# Designing a minibinder against a PRC-barrel protein

The target is a PRC-barrel domain-containing protein from Thermoprotei.

Target sequence: MISRVKLDGCLLTAIAGKEVYRKLLGASVFDTSGAYIGYLKRVYLEKRSGKARRLVVRLVDGRLLTLKPGEVRLTARGLLVERAVGVIVREYDVELKWLEEAVRELRKIRERVLEVDELYIAGEISRDTYLLFRSELELKRRELLKGLKEKVEELEAYLSRLEEERSGLLGRLRSSGLRERGGLAIKLKALRSKISYLNDLLEAAKHELSLEMELEDFINSCLR

Starting binder: MDDDDDEIYLDDEDNEDILAKLGEYFSDDELEALLDPDMSIDQMVDRFEAKLKAKLEARGGLSAEAIATIVDRIANYFRQYLNRVRV

A model of the two together, with the target as the first chain:
Amino acid sequence: MISRVKLDGCLLTAIAGKEVYRKLLGASVFDTSGAYIGYLKRVYLEKRSGKARRLVVRLVDGRLLTLKPGEVRLTARGLLVERAVGVIVREYDVELKWLEEAVRELRKIRERVLEVDELYIAGEISRDTYLLFRSELELKRRELLKGLKEKVEELEAYLSRLEEERSGLLGRLRSSGLRERGGLAIKLKALRSKISYLNDLLEAAKHELSLEMELEDFINSCLR
Amino acid sequence: MDDDDDEIYLDDEDNEDILAKLGEYFSDDELEALLDPDMSIDQMVDRFEAKLKAKLEARGGLSAEAIATIVDRIANYFRQYLNRVRV
């Protein structure tokens, strides 16, 4: 699963109680890309029911974002906004979008190969049609894997630089006074979410690369 | 018609306001000593409550009910701070 936060929490429409929401003030807020976007600044509640009418998030850049309770889930990590709010990694947005799509396309190609194999075994397509479909799928797969390998190398180097930045922020946080910690913590949470996204995506990409190696090894062993 | 009158809001205080309220009872050094990355937020709040209760009892002049009310309210500000700064 690529870069998708699991949707296993409950919507805030199902949560009531002044004391419950009071404890959520300052809670970390994430979007569906996994980005840390800020913290819960304010909640407007109905007096009688204690249900939320709207929520306000303080974004990392200082702006305020107003949300409806139907857009937000309470999860084990904190609050999840059920849409992408921004671009999690701006510097490599094009490369990351390509890589996400490449992983999805490789999964689709694998599914399509199974379908084409099944149709041929069942006698529903000719040998010539089968070989044509298989050759087209293999050509596309080969091009995707080549690009995937190149981008994984580039992004691993970028990830190493981000991990160094994280170490620096941790050092600054540990030496900071009480007043400065809030601002540094927000920056660190945003950087950690960026690193986590890149790790998950690179793990998915490396998994697709390893599947190609295993298939080729199997085919070669059968040819003996 | 009266829907706006039936609404309340909860607001996370500005960091400076939180620290000012905590500073009425604790020095910066005392607050630093209560921050422990190995403890949960609940554990740190419990220790904060215990220390605040002890400070208020030592001052004297407050009923047990007044102390409990102050401890609950001030510990809430400490929790808001922890939620924001805990990474």

All structures here are computed, and each mutation's effect is inferred from those predictions rather than measured.

## 1. Aspartate 6 to glutamate

Carrying aspartate 6 to glutamate, the modelled complex appears about as stable as with the incumbent, the best binder so far, which for now is the starting design. This binder loop residue hydrogen-bonds to target Lys47 backbone to backbone, and lengthening the side chain preserves that bond. Aspartate stays.

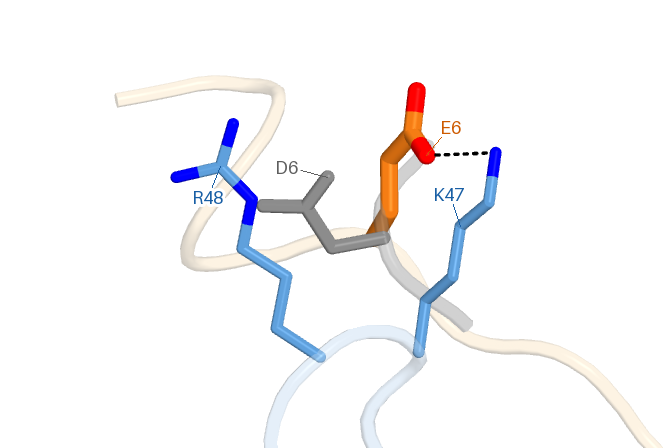
Aspartate 6 to glutamate near Lys47 and Arg48, with the old side chain gray, the new one orange and target residues blue. These views use one predicted model apiece and draw its polar contacts as dashes; the text goes by what most predictions agree on, which may be fewer bonds.

## 2. Arginine 84 to isoleucine

Owing to arginine 84 to isoleucine, the predicted complex strengthens. In the binder's fourth helix, arginine lies against target Tyr39 and Gly182. Isoleucine keeps Tyr39 and exchanges Gly182 for Gly26 and Ile186, while its backbone still bonds to target Lys189. A compact hydrophobic group probably suits this patch better than a positive charge near lysine. This candidate becomes the incumbent.

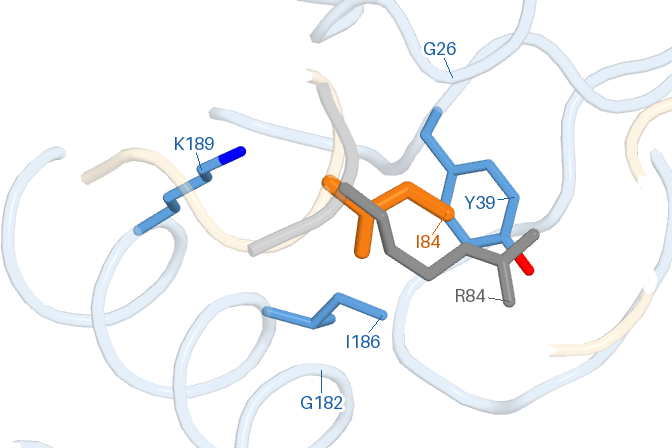
Arginine 84 to isoleucine among target Gly26, Tyr39, Gly182, Ile186 and Lys189.

## 3. Aspartate 3 to asparagine, arginine 86 to tyrosine

Grafting aspartate 3 to asparagine and arginine 86 to tyrosine onto the incumbent greatly loosens its predicted grip, and no reliable binding arrangement emerges. In the incumbent, Asp3 has no lasting target contact, and Arg86 bonds to target Lys189 only through its backbone. These contacts do not explain the loss, and both mutations are dropped.

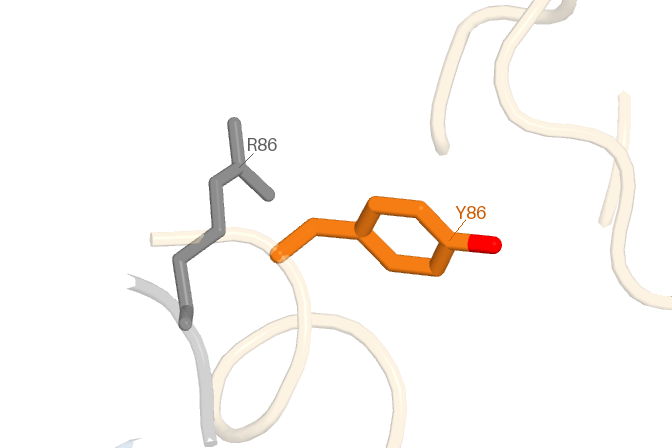
Arginine 86 to tyrosine, with no target residue near enough to draw.

## 4. Isoleucine 8 to glutamate

Isoleucine 8 to glutamate leaves predicted binding essentially unchanged. In the binder's strand, isoleucine rests against target Lys18, Leu45 and Lys47. Glutamate keeps the backbone bond to Leu45 but trades packing there for a salt bridge with Lys18, and the two effects may cancel. The incumbent stands.

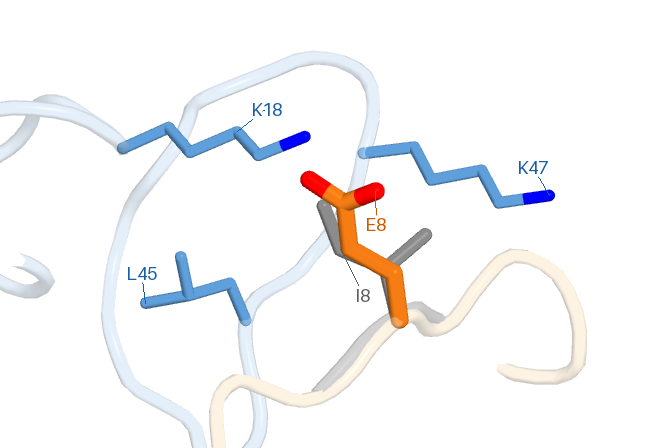
Isoleucine 8 to glutamate beside target Lys18, Leu45 and Lys47.

## 5. Glutamate 7 to glycine, leucine 19 to methionine

If the binder receives glutamate 7 to glycine and leucine 19 to methionine, it is expected to bind about as strongly. Glycine gives up the strand's packing on target Tyr44 and salt bridges to Arg53 and Arg54. In the first helix, methionine keeps target Arg179 but loses Leu178. New contacts, including a salt bridge from binder Asp42 to target Lys23, may compensate. Neither mutation is kept.

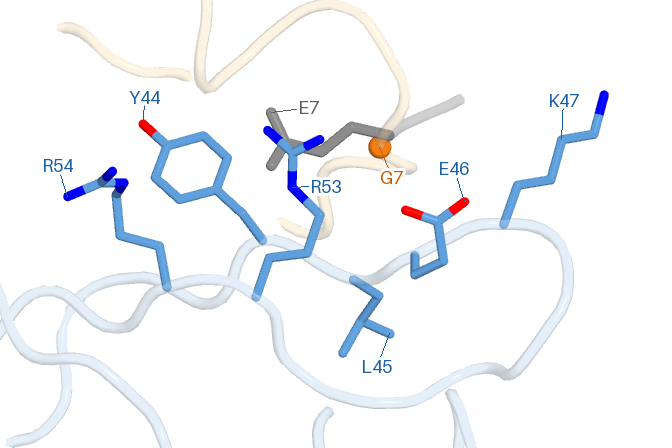
Glutamate 7 to glycine near target Tyr44, Leu45, Glu46, Lys47, Arg53 and Arg54.

## 6. Glutamate 7 to histidine, asparagine 15 to glycine

Carrying glutamate 7 to histidine and asparagine 15 to glycine, the modelled complex appears far less stable, with no dependable placement of the binder. Losing Glu7's salt bridges is an unlikely sole cause, since the previous candidate tolerates that. Binder Asn15 only grazes target Leu178, Arg179 and Gly182, but glycine could destabilize the first helix, where it sits. The effects cannot be separated, and both mutations are discarded.

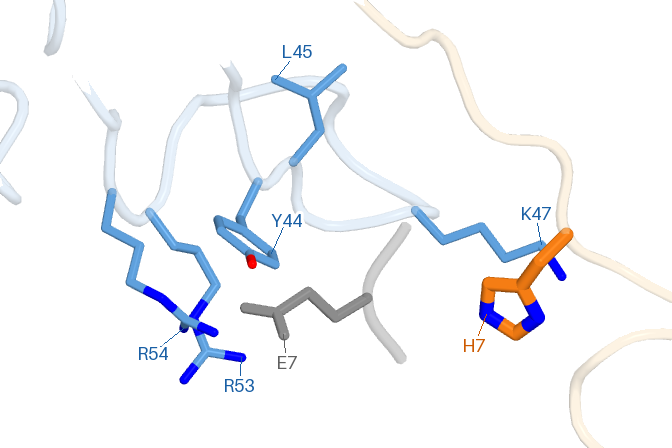
Glutamate 7 to histidine, overlaid on the earlier pose, near target Tyr44, Leu45, Lys47, Arg53 and Arg54.

## 7. Glutamate 32 to leucine

With glutamate 32 to leucine, the predicted complex holds much as before. This residue in the binder's second helix keeps its contact with target Leu178 but loses a salt bridge to Arg181. Binder Leu35 now leans on that arginine, perhaps making up the difference. Glutamate stays.

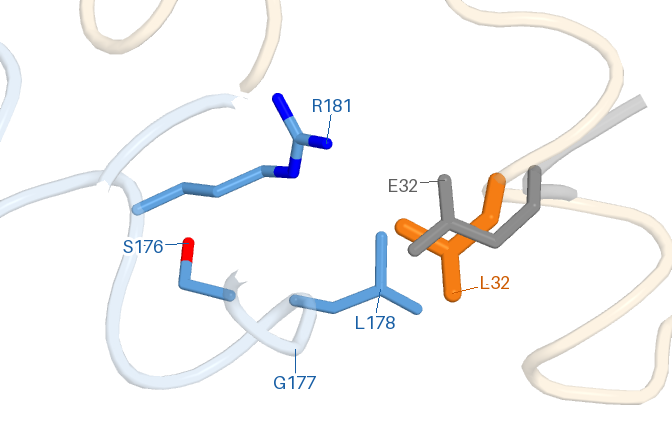
Glutamate 32 to leucine beside target Ser176, Gly177, Leu178 and Arg181.

## 8. Tyrosine 81 to asparagine

Grafting tyrosine 81 to asparagine onto the incumbent sharply loosens its predicted grip, leaving no trustworthy docked structure. From the binder's fourth helix, tyrosine both packs against target Leu178 and hydrogen-bonds to its backbone. Asparagine can form hydrogen bonds too, but probably lacks the reach and broad ring surface needed here. Tyrosine is retained.

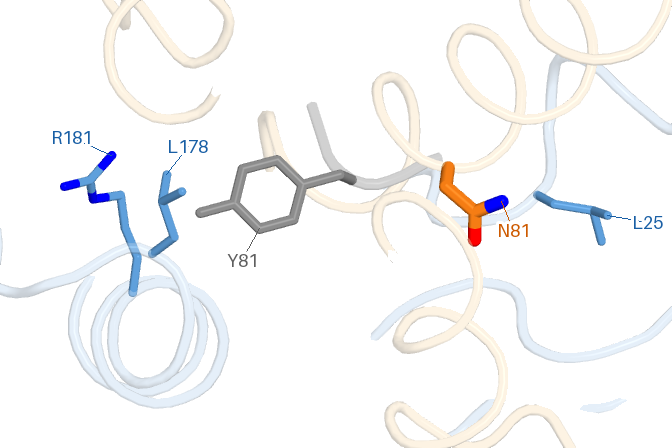
Tyrosine 81 to asparagine, overlaid on the earlier pose, near target Leu25, Leu178 and Arg181.

## 9. Aspartate 6 to arginine, asparagine 15 to leucine

Together, aspartate 6 to arginine and asparagine 15 to leucine greatly weaken predicted binding. Binder position 6 loses its backbone bond to target Lys47 and a salt bridge to Arg48, plausibly because these basic residues repel arginine. Leu15 settles against target Gly182, while binder Val87 loses its hold on target Arg192. Either mutation could contribute, and neither is kept.

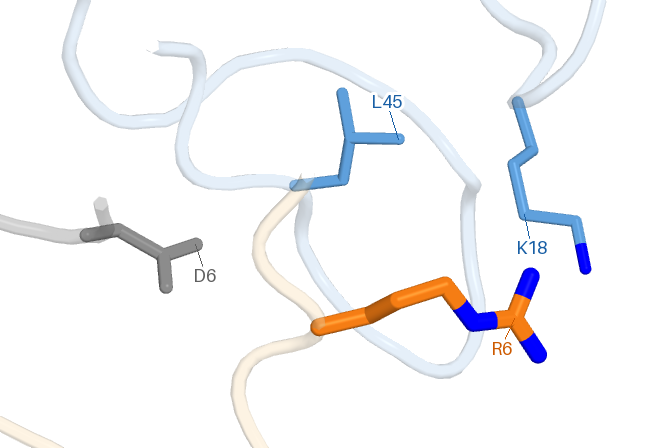
Aspartate 6 to arginine, with the old binder overlaid on the new pose, near target Lys18 and Leu45.

## 10. Isoleucine 8 to phenylalanine, aspartate 12 to asparagine

If the binder receives isoleucine 8 to phenylalanine and aspartate 12 to asparagine, it is expected to bind more strongly. The larger Phe8 keeps target Lys18, Leu45 and Lys47 and also reaches Glu46. Asn12, in the loop after the strand, preserves the backbone bonds to target Lys41 and adds packing on Tyr39. Binder Ile84 also gains target Gly182. Broader packing may explain the gain, though neither mutation can be credited alone. Both enter the new incumbent.

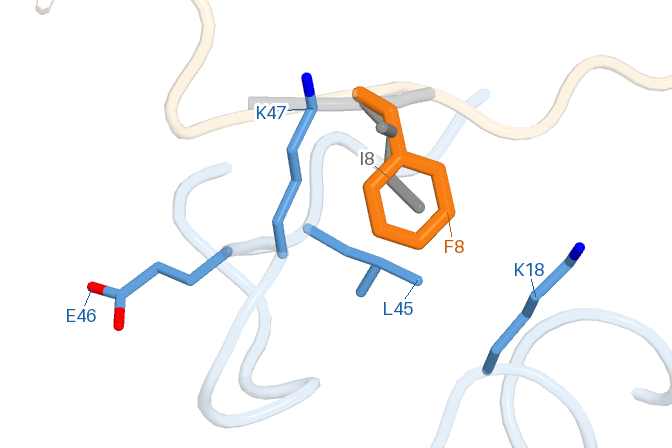
Isoleucine 8 to phenylalanine against target Lys18, Leu45, Glu46 and Lys47.

## 11. Aspartate 5 to glutamate, asparagine 15 to isoleucine

Carrying aspartate 5 to glutamate and asparagine 15 to isoleucine, the modelled complex appears less stable. Binder loop position 5 loses its backbone bond to target Lys47. In this incumbent, Asn15 hydrogen-bonds to the backbone of target Arg179, which isoleucine's side chain cannot do. The salt bridge from binder Asp28 to that arginine also disappears. The pair is dropped.

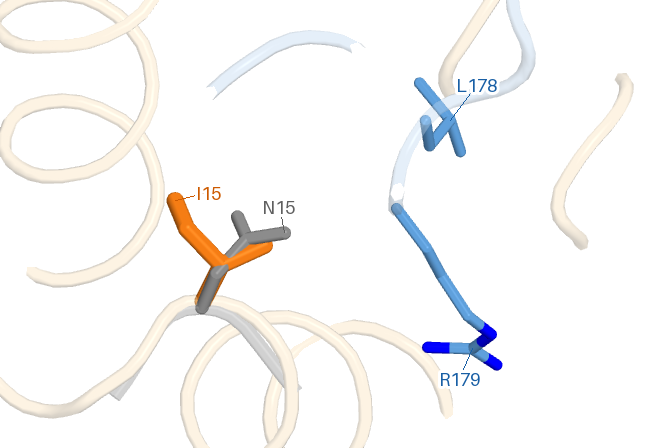
Asparagine 15 to isoleucine near target Leu178 and Arg179.

## 12. Aspartate 5 to glutamate, aspartate 6 to glutamate

With aspartate 5 to glutamate and aspartate 6 to glutamate, the predicted complex stays about as firm. Binder position 5 again loses its bond to target Lys47, while position 6 keeps its own. The Asp5 bond therefore looks dispensable, pointing to Ile15 as the likelier cause of the previous loss. The incumbent stands.

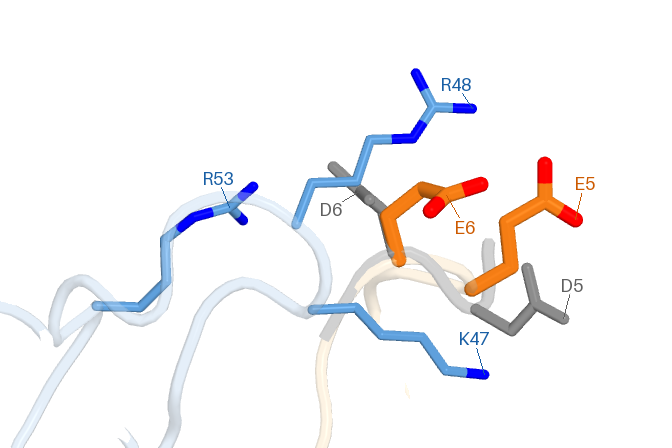
Aspartates 5 and 6 to glutamate near target Lys47, Arg48 and Arg53.

## 13. Asparagine 15 to leucine

Grafting asparagine 15 to leucine alone onto the incumbent loosens its predicted grip. Leucine gives up the hydrogen bond to the backbone of target Arg179 and lies against Gly182, which binder Ile84 no longer contacts. Hydrophobic packing seems a poor substitute for this polar link, so asparagine stays.

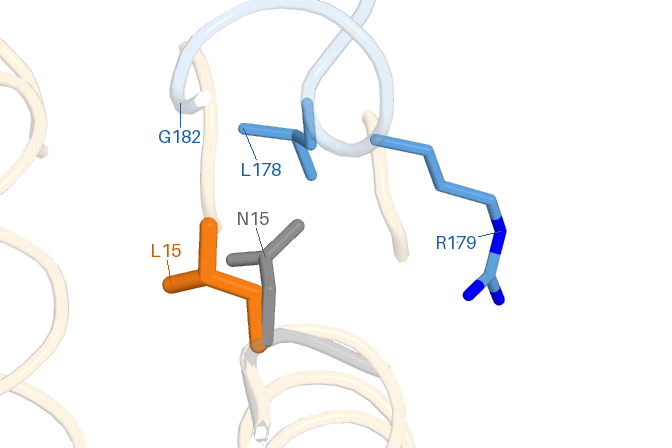
Asparagine 15 to leucine beside target Leu178, Arg179 and Gly182.

## 14. Aspartate 6 to glutamate

Aspartate 6 to glutamate, now in the current incumbent, leaves predicted binding about the same. The binder keeps its backbone bond to target Lys47 and adds packing and a salt bridge there. Such exposed charge pairs often gain little over contact with water, which may apply here. The mutation is not adopted.

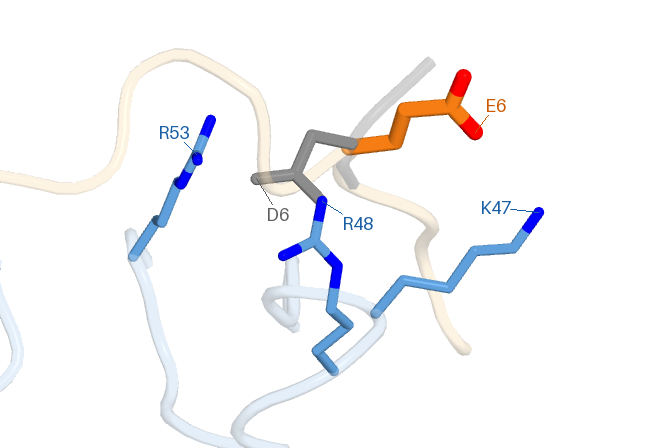
Aspartate 6 to glutamate near target Lys47, Arg48 and Arg53.

## 15. Aspartate 5 to glutamate, aspartate 38 to glutamate

If the binder receives aspartate 5 to glutamate and aspartate 38 to glutamate, it is expected to bind about equally well. Both loop mutations conserve charge. Glu5 merely brushes target Lys47, position 38 has no persistent target contact in either form, and binder Asp6 gains a salt bridge to target Arg48. The incumbent remains.

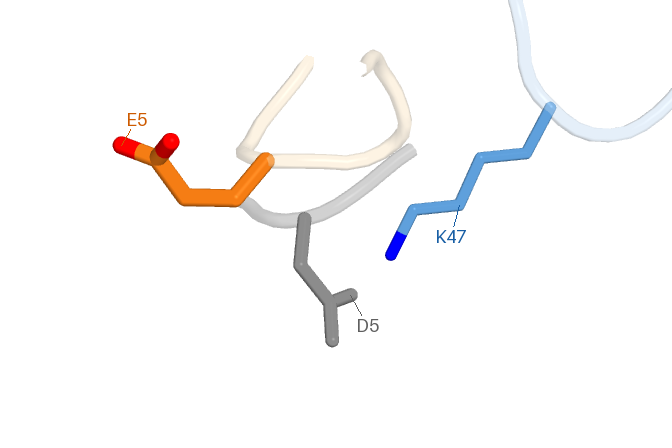
Aspartate 5 to glutamate near target Lys47.

## 16. Methionine 1 to glycine, glutamate 16 to aspartate

Carrying methionine 1 to glycine and glutamate 16 to aspartate, the modelled complex appears as stable as before. The binder's first residue makes no regular target contact either way. Asp16, in the first helix, gains a salt bridge to target Arg179, perhaps redundant because binder Asp28 already pairs with it in the incumbent. Neither mutation is kept.

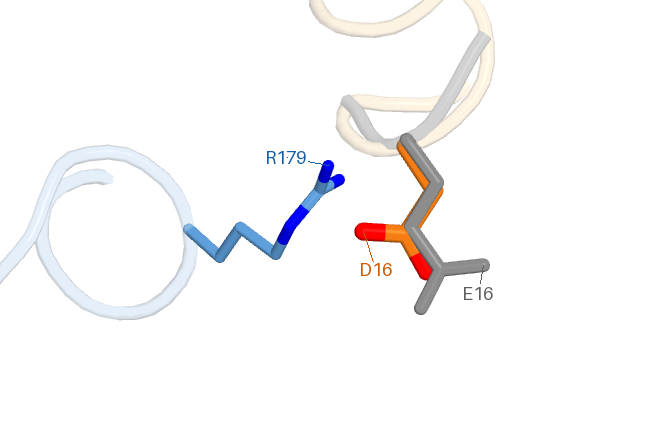
Glutamate 16 to aspartate beside target Arg179.

## What this target wants from a binder

The best design is candidate 10, combining arginine 84 to isoleucine, isoleucine 8 to phenylalanine and aspartate 12 to asparagine. It is predicted to bind far better than the start, with a confidently modelled interface.

Final binder: MDDDDDEFYLDNEDNEDILAKLGEYFSDDELEALLDPDMSIDQMVDRFEAKLKAKLEARGGLSAEAIATIVDRIANYFRQYLNIVRV

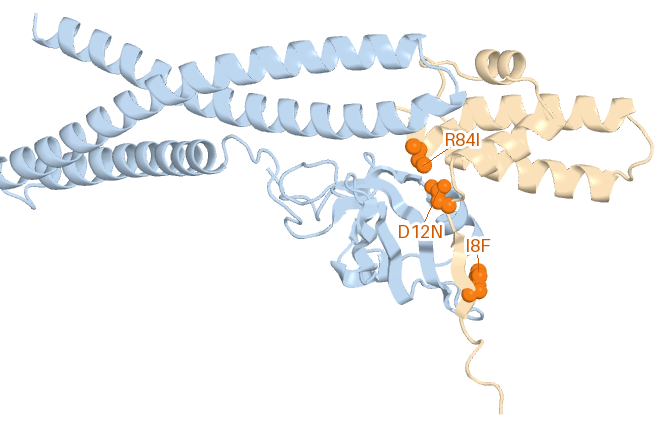
The final complex, with the target pale blue, the binder pale orange and side chains that differ from the start as orange spheres.

The predictions favor a binder strand whose residues 8, 10 and 12 pair through their backbones with target Leu45, Val43 and Lys41, with Phe8 and Asn12 preferred as a pair. In the fourth helix, they favor hydrophobic Ile84 against target Tyr39 and Ile186, and Tyr81 supplying both a ring and a hydrogen bond to target Leu178. Position 15 does best as asparagine, which can bond to the backbone of target Arg179.

Acidic binder residues complement this basic surface, but lengthening them or adding single salt bridges brings no clear predicted gain. The predictions argue against shrinking Tyr81 to asparagine or placing a hydrophobic side chain at 15. Arg6, His7, Gly15, Asn3 and Tyr86 also warrant caution in the binder, though each is seen only alongside another mutation.